# Substitutions in a minibinder against ADP-ribosylation factor-like protein 11

The target is rat ADP-ribosylation factor-like protein 11.

Target sequence: GSVNSRGHKAQVVMLGLDCAGKTTILYKLKGNRLVDTLPTVGFNVEPLEAPGHVSLTLWDIGGQTQLRATWKDYLEGIDLLVYVLDSTDEARLPEAVAELEEVLEDPNMAGVPFLVLANKQEAPDALPLLEIRNRLDLERFQDHCWELRACSALTGQGLQEARQSLLHLLRS

Starting binder sequence: SERRRRIKNNLMELALLFQLYSLYKETGGKPPEELKEEAIELLKPFGKYAEPDITDEDIEDLADRAVKFLEEILAQ

Folding the sequences together gives this model.
Amino acid sequence: GSVNSRGHKAQVVMLGLDCAGKTTILYKLKGNRLVDTLPTVGFNVEPLEAPGHVSLTLWDIGGQTQLRATWKDYLEGIDLLVYVLDSTDEARLPEAVAELEEVLEDPNMAGVPFLVLANKQEAPDALPLLEIRNRLDLERFQDHCWELRACSALTGQGLQEARQSLLHLLRS
Amino acid sequence: SERRRRIKNNLMELALLFQLYSLYKETGGKPPEELKEEAIELLKPFGKYAEPDITDEDIEDLADRAVKFLEEILAQ
């Protein structure tokens, strides 16, 4: 997806299983204070001002099991997908991989760049990024520009790199 | 443009769908039509932010579609 039109708000959607840390990542990417609002239901929308006169709206969409199959029906035309994984949740990793695959293989998502964030890397039981990369097998998505980044929403580590990846992918 | 508006409308409808489902679970299964106005009120500040020209009527239409879809999902 291209975001090179001036005055254009890029539509970036953040998905992932429940409890992956999406909301904390959202606020940390925005650079906001630690104090504020907890969403009461499963979405948030925040502006993000980016270098190069790119503005974006970040949609943090809920991940309740019963509705995940509907994601792909609503995402046609978005500029970037951010997918958040819980690096400590090995038991649910196959579920997370299957959900990401289902979204990315839908014709509505053809060519959409994506960023996978392996969150919770600060935890001692986190799977190493290389193992996560192997399980994701992202190289099969040759028709997408993508990046995979390790991060910790808790400590903030890796989030500057995640922000840089997001901006780079929006330019692709 | 019309395409960009459609994308934003789709995302709002998806948000409404997830919000309705969350309320449905929280209330122990209250019918989605009875939850519609609460879902609208929760979305409205974000919807106006994402699409400043959106009308209350537009939001109502999106909510009606989300209610219908959720009812179909729940009937399965």

All structures and effects on binding here are a prediction model's presumably reasonable guesses, not measurements.

1. How does F18D+L42Y compare with the starting baseline, where Phe18 lies against the target's Ile61, Gly62, Leu67 and Trp71, and Leu42 grazes its Phe43? The predicted loss is large. The binder has no reliable placement, plausibly because a charge replaces a ring in a hydrophobic patch, though Tyr42 may contribute.

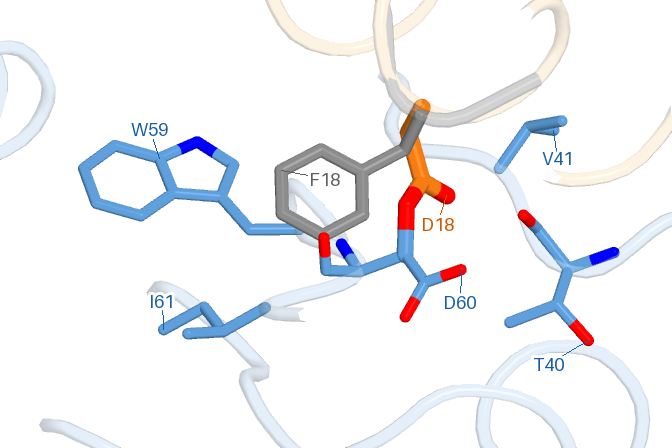
F18D near target Val41, Trp59 and Ile61, with the old binder laid onto the new pose; the old side chain is gray, the new one orange and target residues blue. The close-ups each come from a single predicted structure, whose polar contacts are dashed; the discussion ignores those that don't recur across predictions.

2. Ser22, on binder helix 1, rests on target Val41. What does S22Y do? The prediction hardly moves, and the baseline stays. Tyr22 adds contact with target Gly42 and a hydrogen bond to Gln64, perhaps offset by packing lost elsewhere on target Thr70 and Phe43.

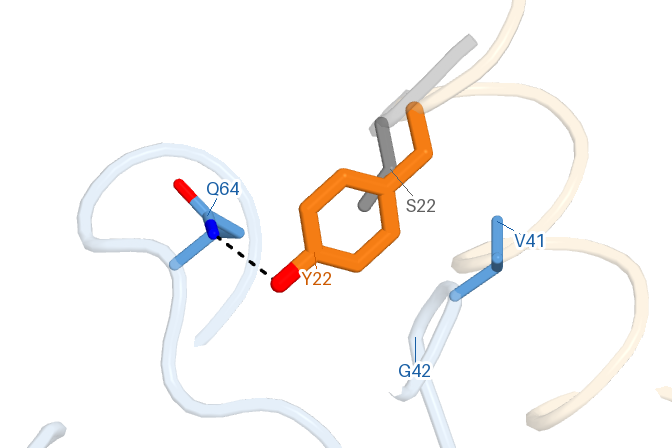
S22Y with target Val41, Gly42 and Gln64.

3. What follows from A15L, at a helix 1 alanine that sits against target Phe43? A large predicted loss follows. No dependable binding arrangement emerges, suggesting that leucine is too bulky for this space.

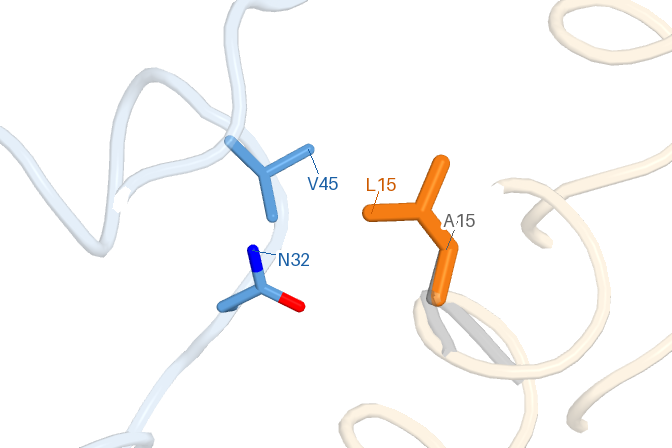
A15L near target Asn32 and Val45, with the old binder overlaid on the new pose.

4. How does A15G fare at that same site against target Phe43? It brings a predicted gain and becomes the baseline. Gly15 only brushes target Phe43 and Ile61, while binder Arg6 gains a salt bridge to target Glu76. Glycine usually destabilizes helices, but removing the methyl group may let this one settle better against the target.

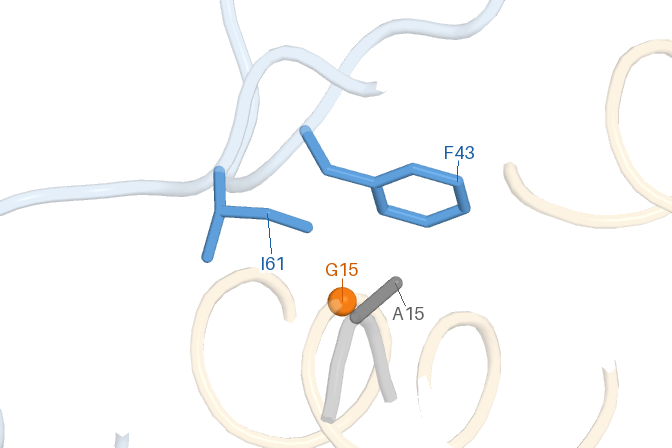
A15G with target Phe43 and Ile61.

5. On helix 1, Arg4 contacts target His8 and Met12 contacts target Trp59. What comes of R4N+M12F? The design is set aside with a predicted loss. Asn4 hydrogen-bonds to the backbone of target Lys9, and Phe12 meets target Phe43 instead of Trp59. Binder Leu11 also loses Trp59, so the rigid ring may disturb nearby packing, although neither substitution is tested alone.

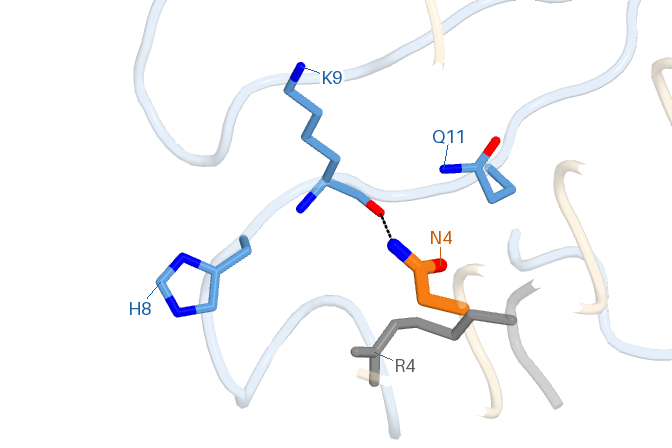
R4N with target His8, Lys9 and Gln11.

6. What about R4N+F18D, given that Arg4 touches target His8 and Phe18 nestles among target Ile61 through Gln64, Leu67 and Trp71? This pair gives a predicted loss. Asn4 hydrogen-bonds to target His8 and the Lys9 backbone, and Asp18 to the backbone of target Gly62. That polar contact probably cannot replace the ring's broad packing, consistent with design 1.

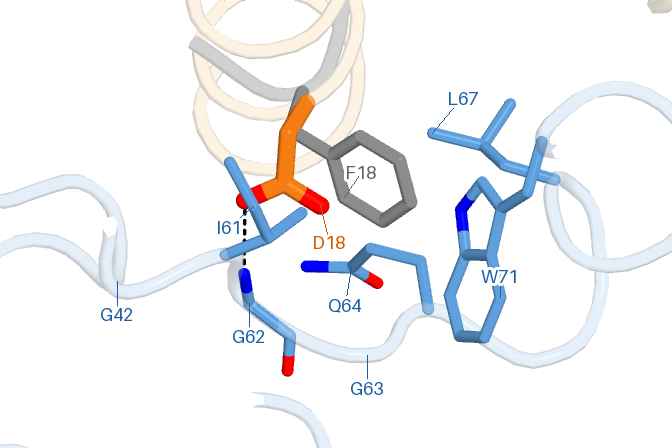
F18D with target Ile61, Gly62, Leu67 and Trp71.

7. Binder Gly15 and Leu16 both skim target Phe43, Gly15 also skims Ile61, and binder Tyr49 leans on target Pro47. How does G15E+L16F+Y49E perform? It suffers a large predicted loss. The binder cannot be placed with confidence. Crowding by Glu15 would fit the leucine result, but the other substitutions may also matter.

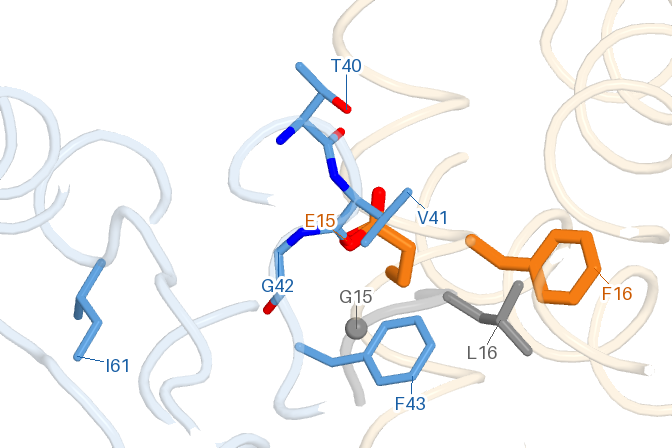
G15E and L16F with target Val41, Gly42, Phe43 and Ile61.

8. What happens with F46I, where the helix 2 ring contacts target Leu38, Phe43 and Val45? The predicted outcome is about even, leaving the baseline in place. Ile46 keeps target Phe43 and reaches Thr37, so an aromatic ring appears dispensable here.

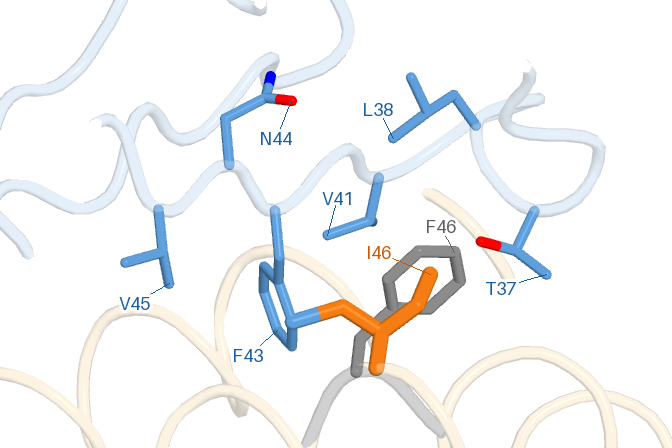
F46I with target Thr37, Leu38, Phe43 and Val45.

9. Binder Arg4 meets target His8, Phe46 covers target Leu38, Phe43 and Val45, and Phe69 on helix 3 meets target Thr70 and Tyr74. What does R4N+F46K+F69R yield? A large predicted gain makes it the baseline. Asn4 stays against His8, Lys46 lightly touches target Thr40, Asn44 and Val45, and Arg69 grazes target Thr70, Asp73 and Tyr74. These faint contacts do not explain the size of the gain. Long, flexible side chains may suit the polar neighbors, with arginine complementing Asp73, but no single substitution can take the credit.

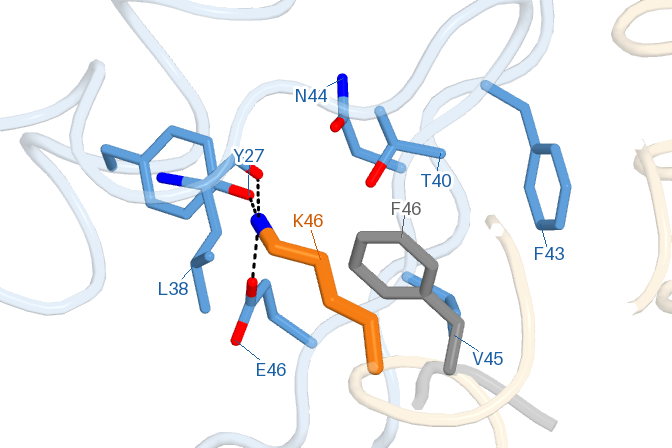
F46K with target Thr40, Phe43, Asn44 and Val45.

10. Asn9 on binder helix 1 has no consistent target contact. What is the effect of N9H? Essentially no change is predicted, and the baseline holds. His9 also finds no lasting partner, suggesting that this position contributes little to the interface.

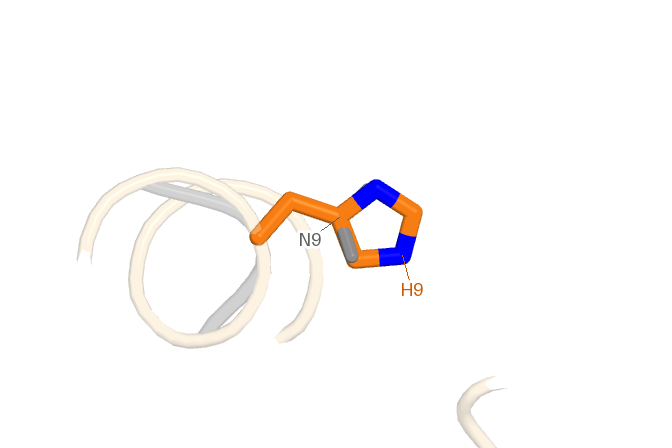
N9H, with no target residue close enough to draw.

11. How does Q19A+A50I turn out, when Gln19 rests on target Phe43, and Ala50 on helix 2 touches target Val45 and Glu46 while its backbone hydrogen-bonds to target Lys9? The result is a predicted gain and a new baseline. Ala19 merely brushes target Val41 and Gly42, whereas Ile50 fits against target Val45, Pro47, Thr57 and Trp59. Fuller coverage of this largely hydrophobic strand surface is a plausible reason, though Ala19 or a new salt bridge from binder Arg3 to target Asp79 could contribute.

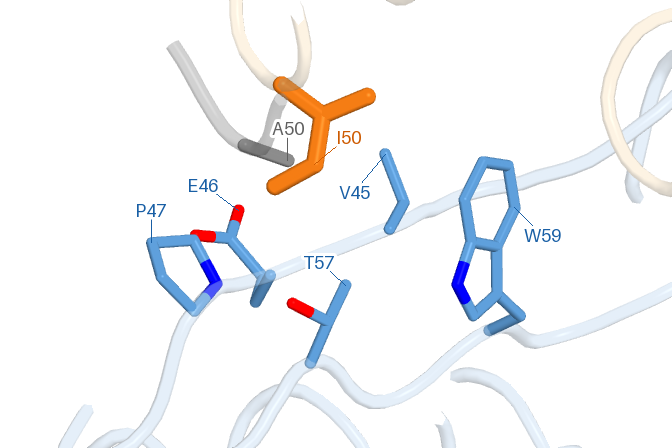
A50I with target Val45, Pro47, Thr57 and Trp59.

12. Binder Asn10 makes slight contact with target Tyr74 and Glu76, as Ala19 does with target Val41 and Gly42. Where does N10S+A19G land? It is predicted to be about level with the baseline and is not kept. Ser10 hydrogen-bonds to the Tyr74 backbone, and Gly19 retains alanine's light contacts. Losing the salt bridge to target Asp79 may cancel any benefit.

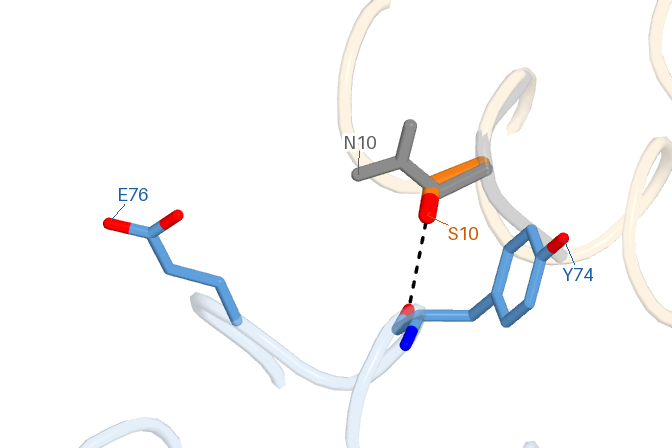
N10S with target Tyr74 and Glu76.

13. Binder Leu14 sits among target Ile61, Trp71 and Tyr74, Tyr21 lies on target Gln66 and Leu67, and Tyr49 contacts target Pro47 and hydrogen-bonds to Glu46. What does L14I+Y21S+Y49W bring? It registers a predicted loss. Ile14 keeps the same partners, Ser21 retains only Leu67, and Trp49 spreads onto target Val45 and Thr57 but drops the hydrogen bond. Removing either tyrosine may cost more than the added packing returns.

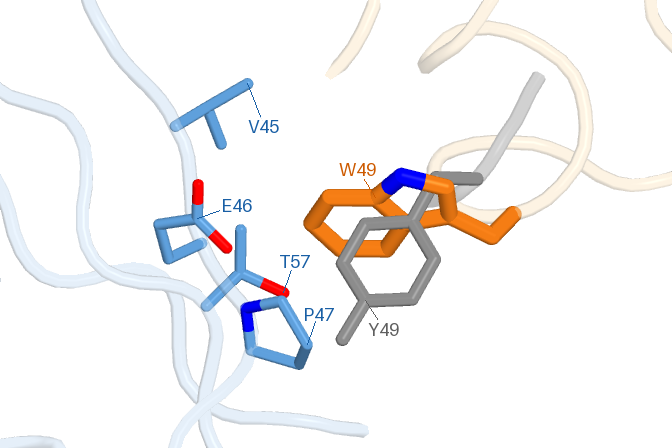
Y49W with target Val45, Glu46, Pro47 and Thr57, the old binder overlaid on the new pose.

14. What results from I7N+L14W on helix 1, where Ile7 contacts target Gln11 and Gly77, and Leu14 contacts target Ile61, Trp71 and Tyr74? The predicted loss is large. Asn7 scarcely reaches target Glu76 and Gly77, while Trp14 extends to target Val13 and Leu15. More contact need not mean a better fit: tryptophan may crowd the pocket, asparagine may give up useful packing, or both.

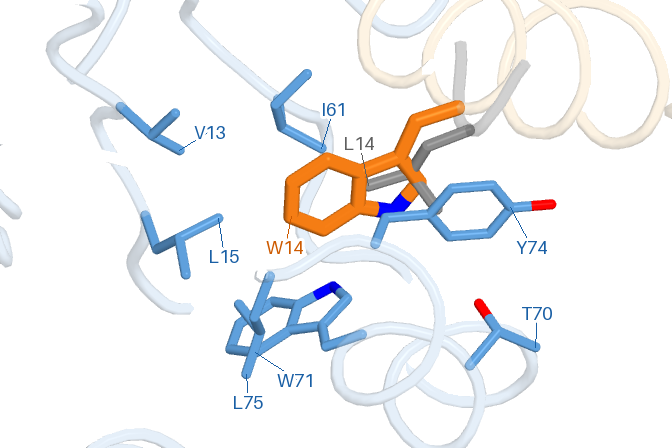
L14W with target Val13, Leu15, Ile61, Trp71 and Tyr74.

15. With binder Ile7 against target Gln11 and Gly77, and Leu17 against target Thr70, how does I7V+L17V fare? The prediction is roughly a tie, so the baseline remains. Val7 keeps both partners and adds target Ile78, while Val17 shifts to target Leu67. Both sites seem to tolerate a smaller hydrophobic side chain.

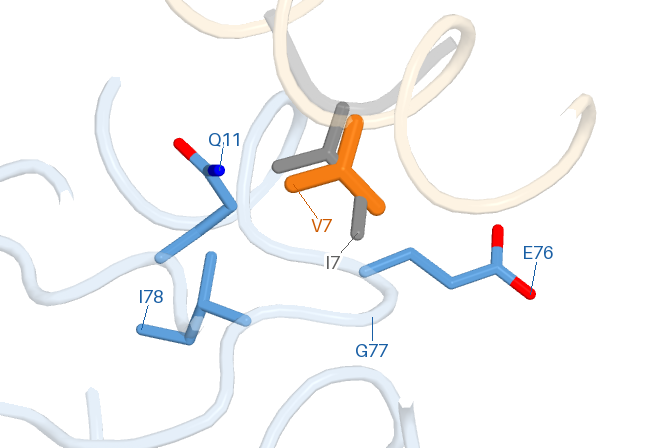
I7V with target Gln11, Gly77 and Ile78.

16. Binder Ser1 grazes target Gly7, Gly15 skims target Gly42 and Phe43, and Lys46 lies along target Phe43, hydrogen-bonding to its backbone and to Asn44. What does S1H+G15T+K46S do? It produces a large predicted loss. His1 meets target His8, Thr15 presses on target Phe43 and Trp59, and Ser46 loses lysine's hydrogen bonds. Bulk at position 15 is again a likely cause, possibly compounded by serine's short reach.

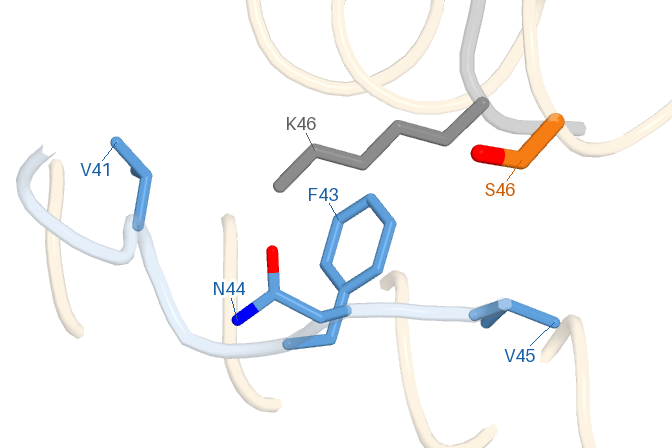
K46S with target Val41, Phe43, Asn44 and Val45.

Design 11 is the best overall, carrying R4N+A15G+Q19A+F46K+A50I+F69R for a large predicted gain over the start, with a confidently modelled interface.

Final binder sequence: SERNRRIKNNLMELGLLFALYSLYKETGGKPPEELKEEAIELLKPKGKYIEPDITDEDIEDLADRAVKRLEEILAQ

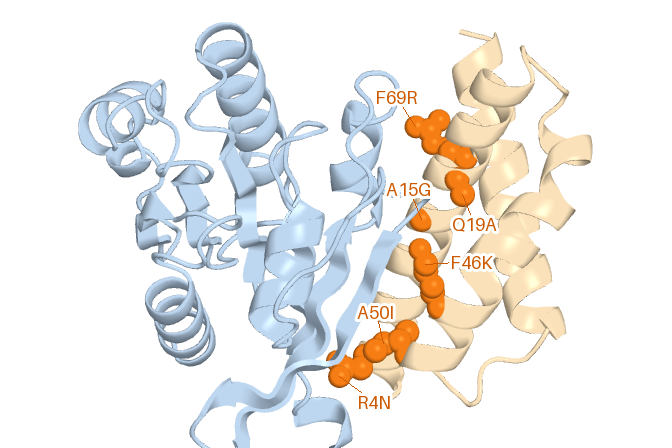
The final complex, with the target pale blue, the binder pale orange and side chains that differ from the start as orange spheres.

The predictions favor a hydrophobic face on binder helix 1, with Leu11, Met12, Leu14 and Phe18 covering target Val13, Phe43, Trp59, Ile61, Leu67, Trp71 and Tyr74. Isoleucine or valine at binder position 7 and tyrosine at 21 flank this face, and glycine fares best of the residues tried at 15. On helix 2, the favored combination has Lys46 hydrogen-bonding to target Asn44 and the Phe43 backbone, Tyr49 bonding to target Glu46, and hydrophobic Ile50 covering the strands. On helix 3, Arg69 forms a salt bridge with target Asp73.

The clearest thing to avoid is bulk at binder position 15. Designs with aspartate at 18, phenylalanine at 12, asparagine at 7 with tryptophan at 14, or both Tyr21 and Tyr49 replaced are also predicted to bind less well, though that evidence comes only from combined substitutions.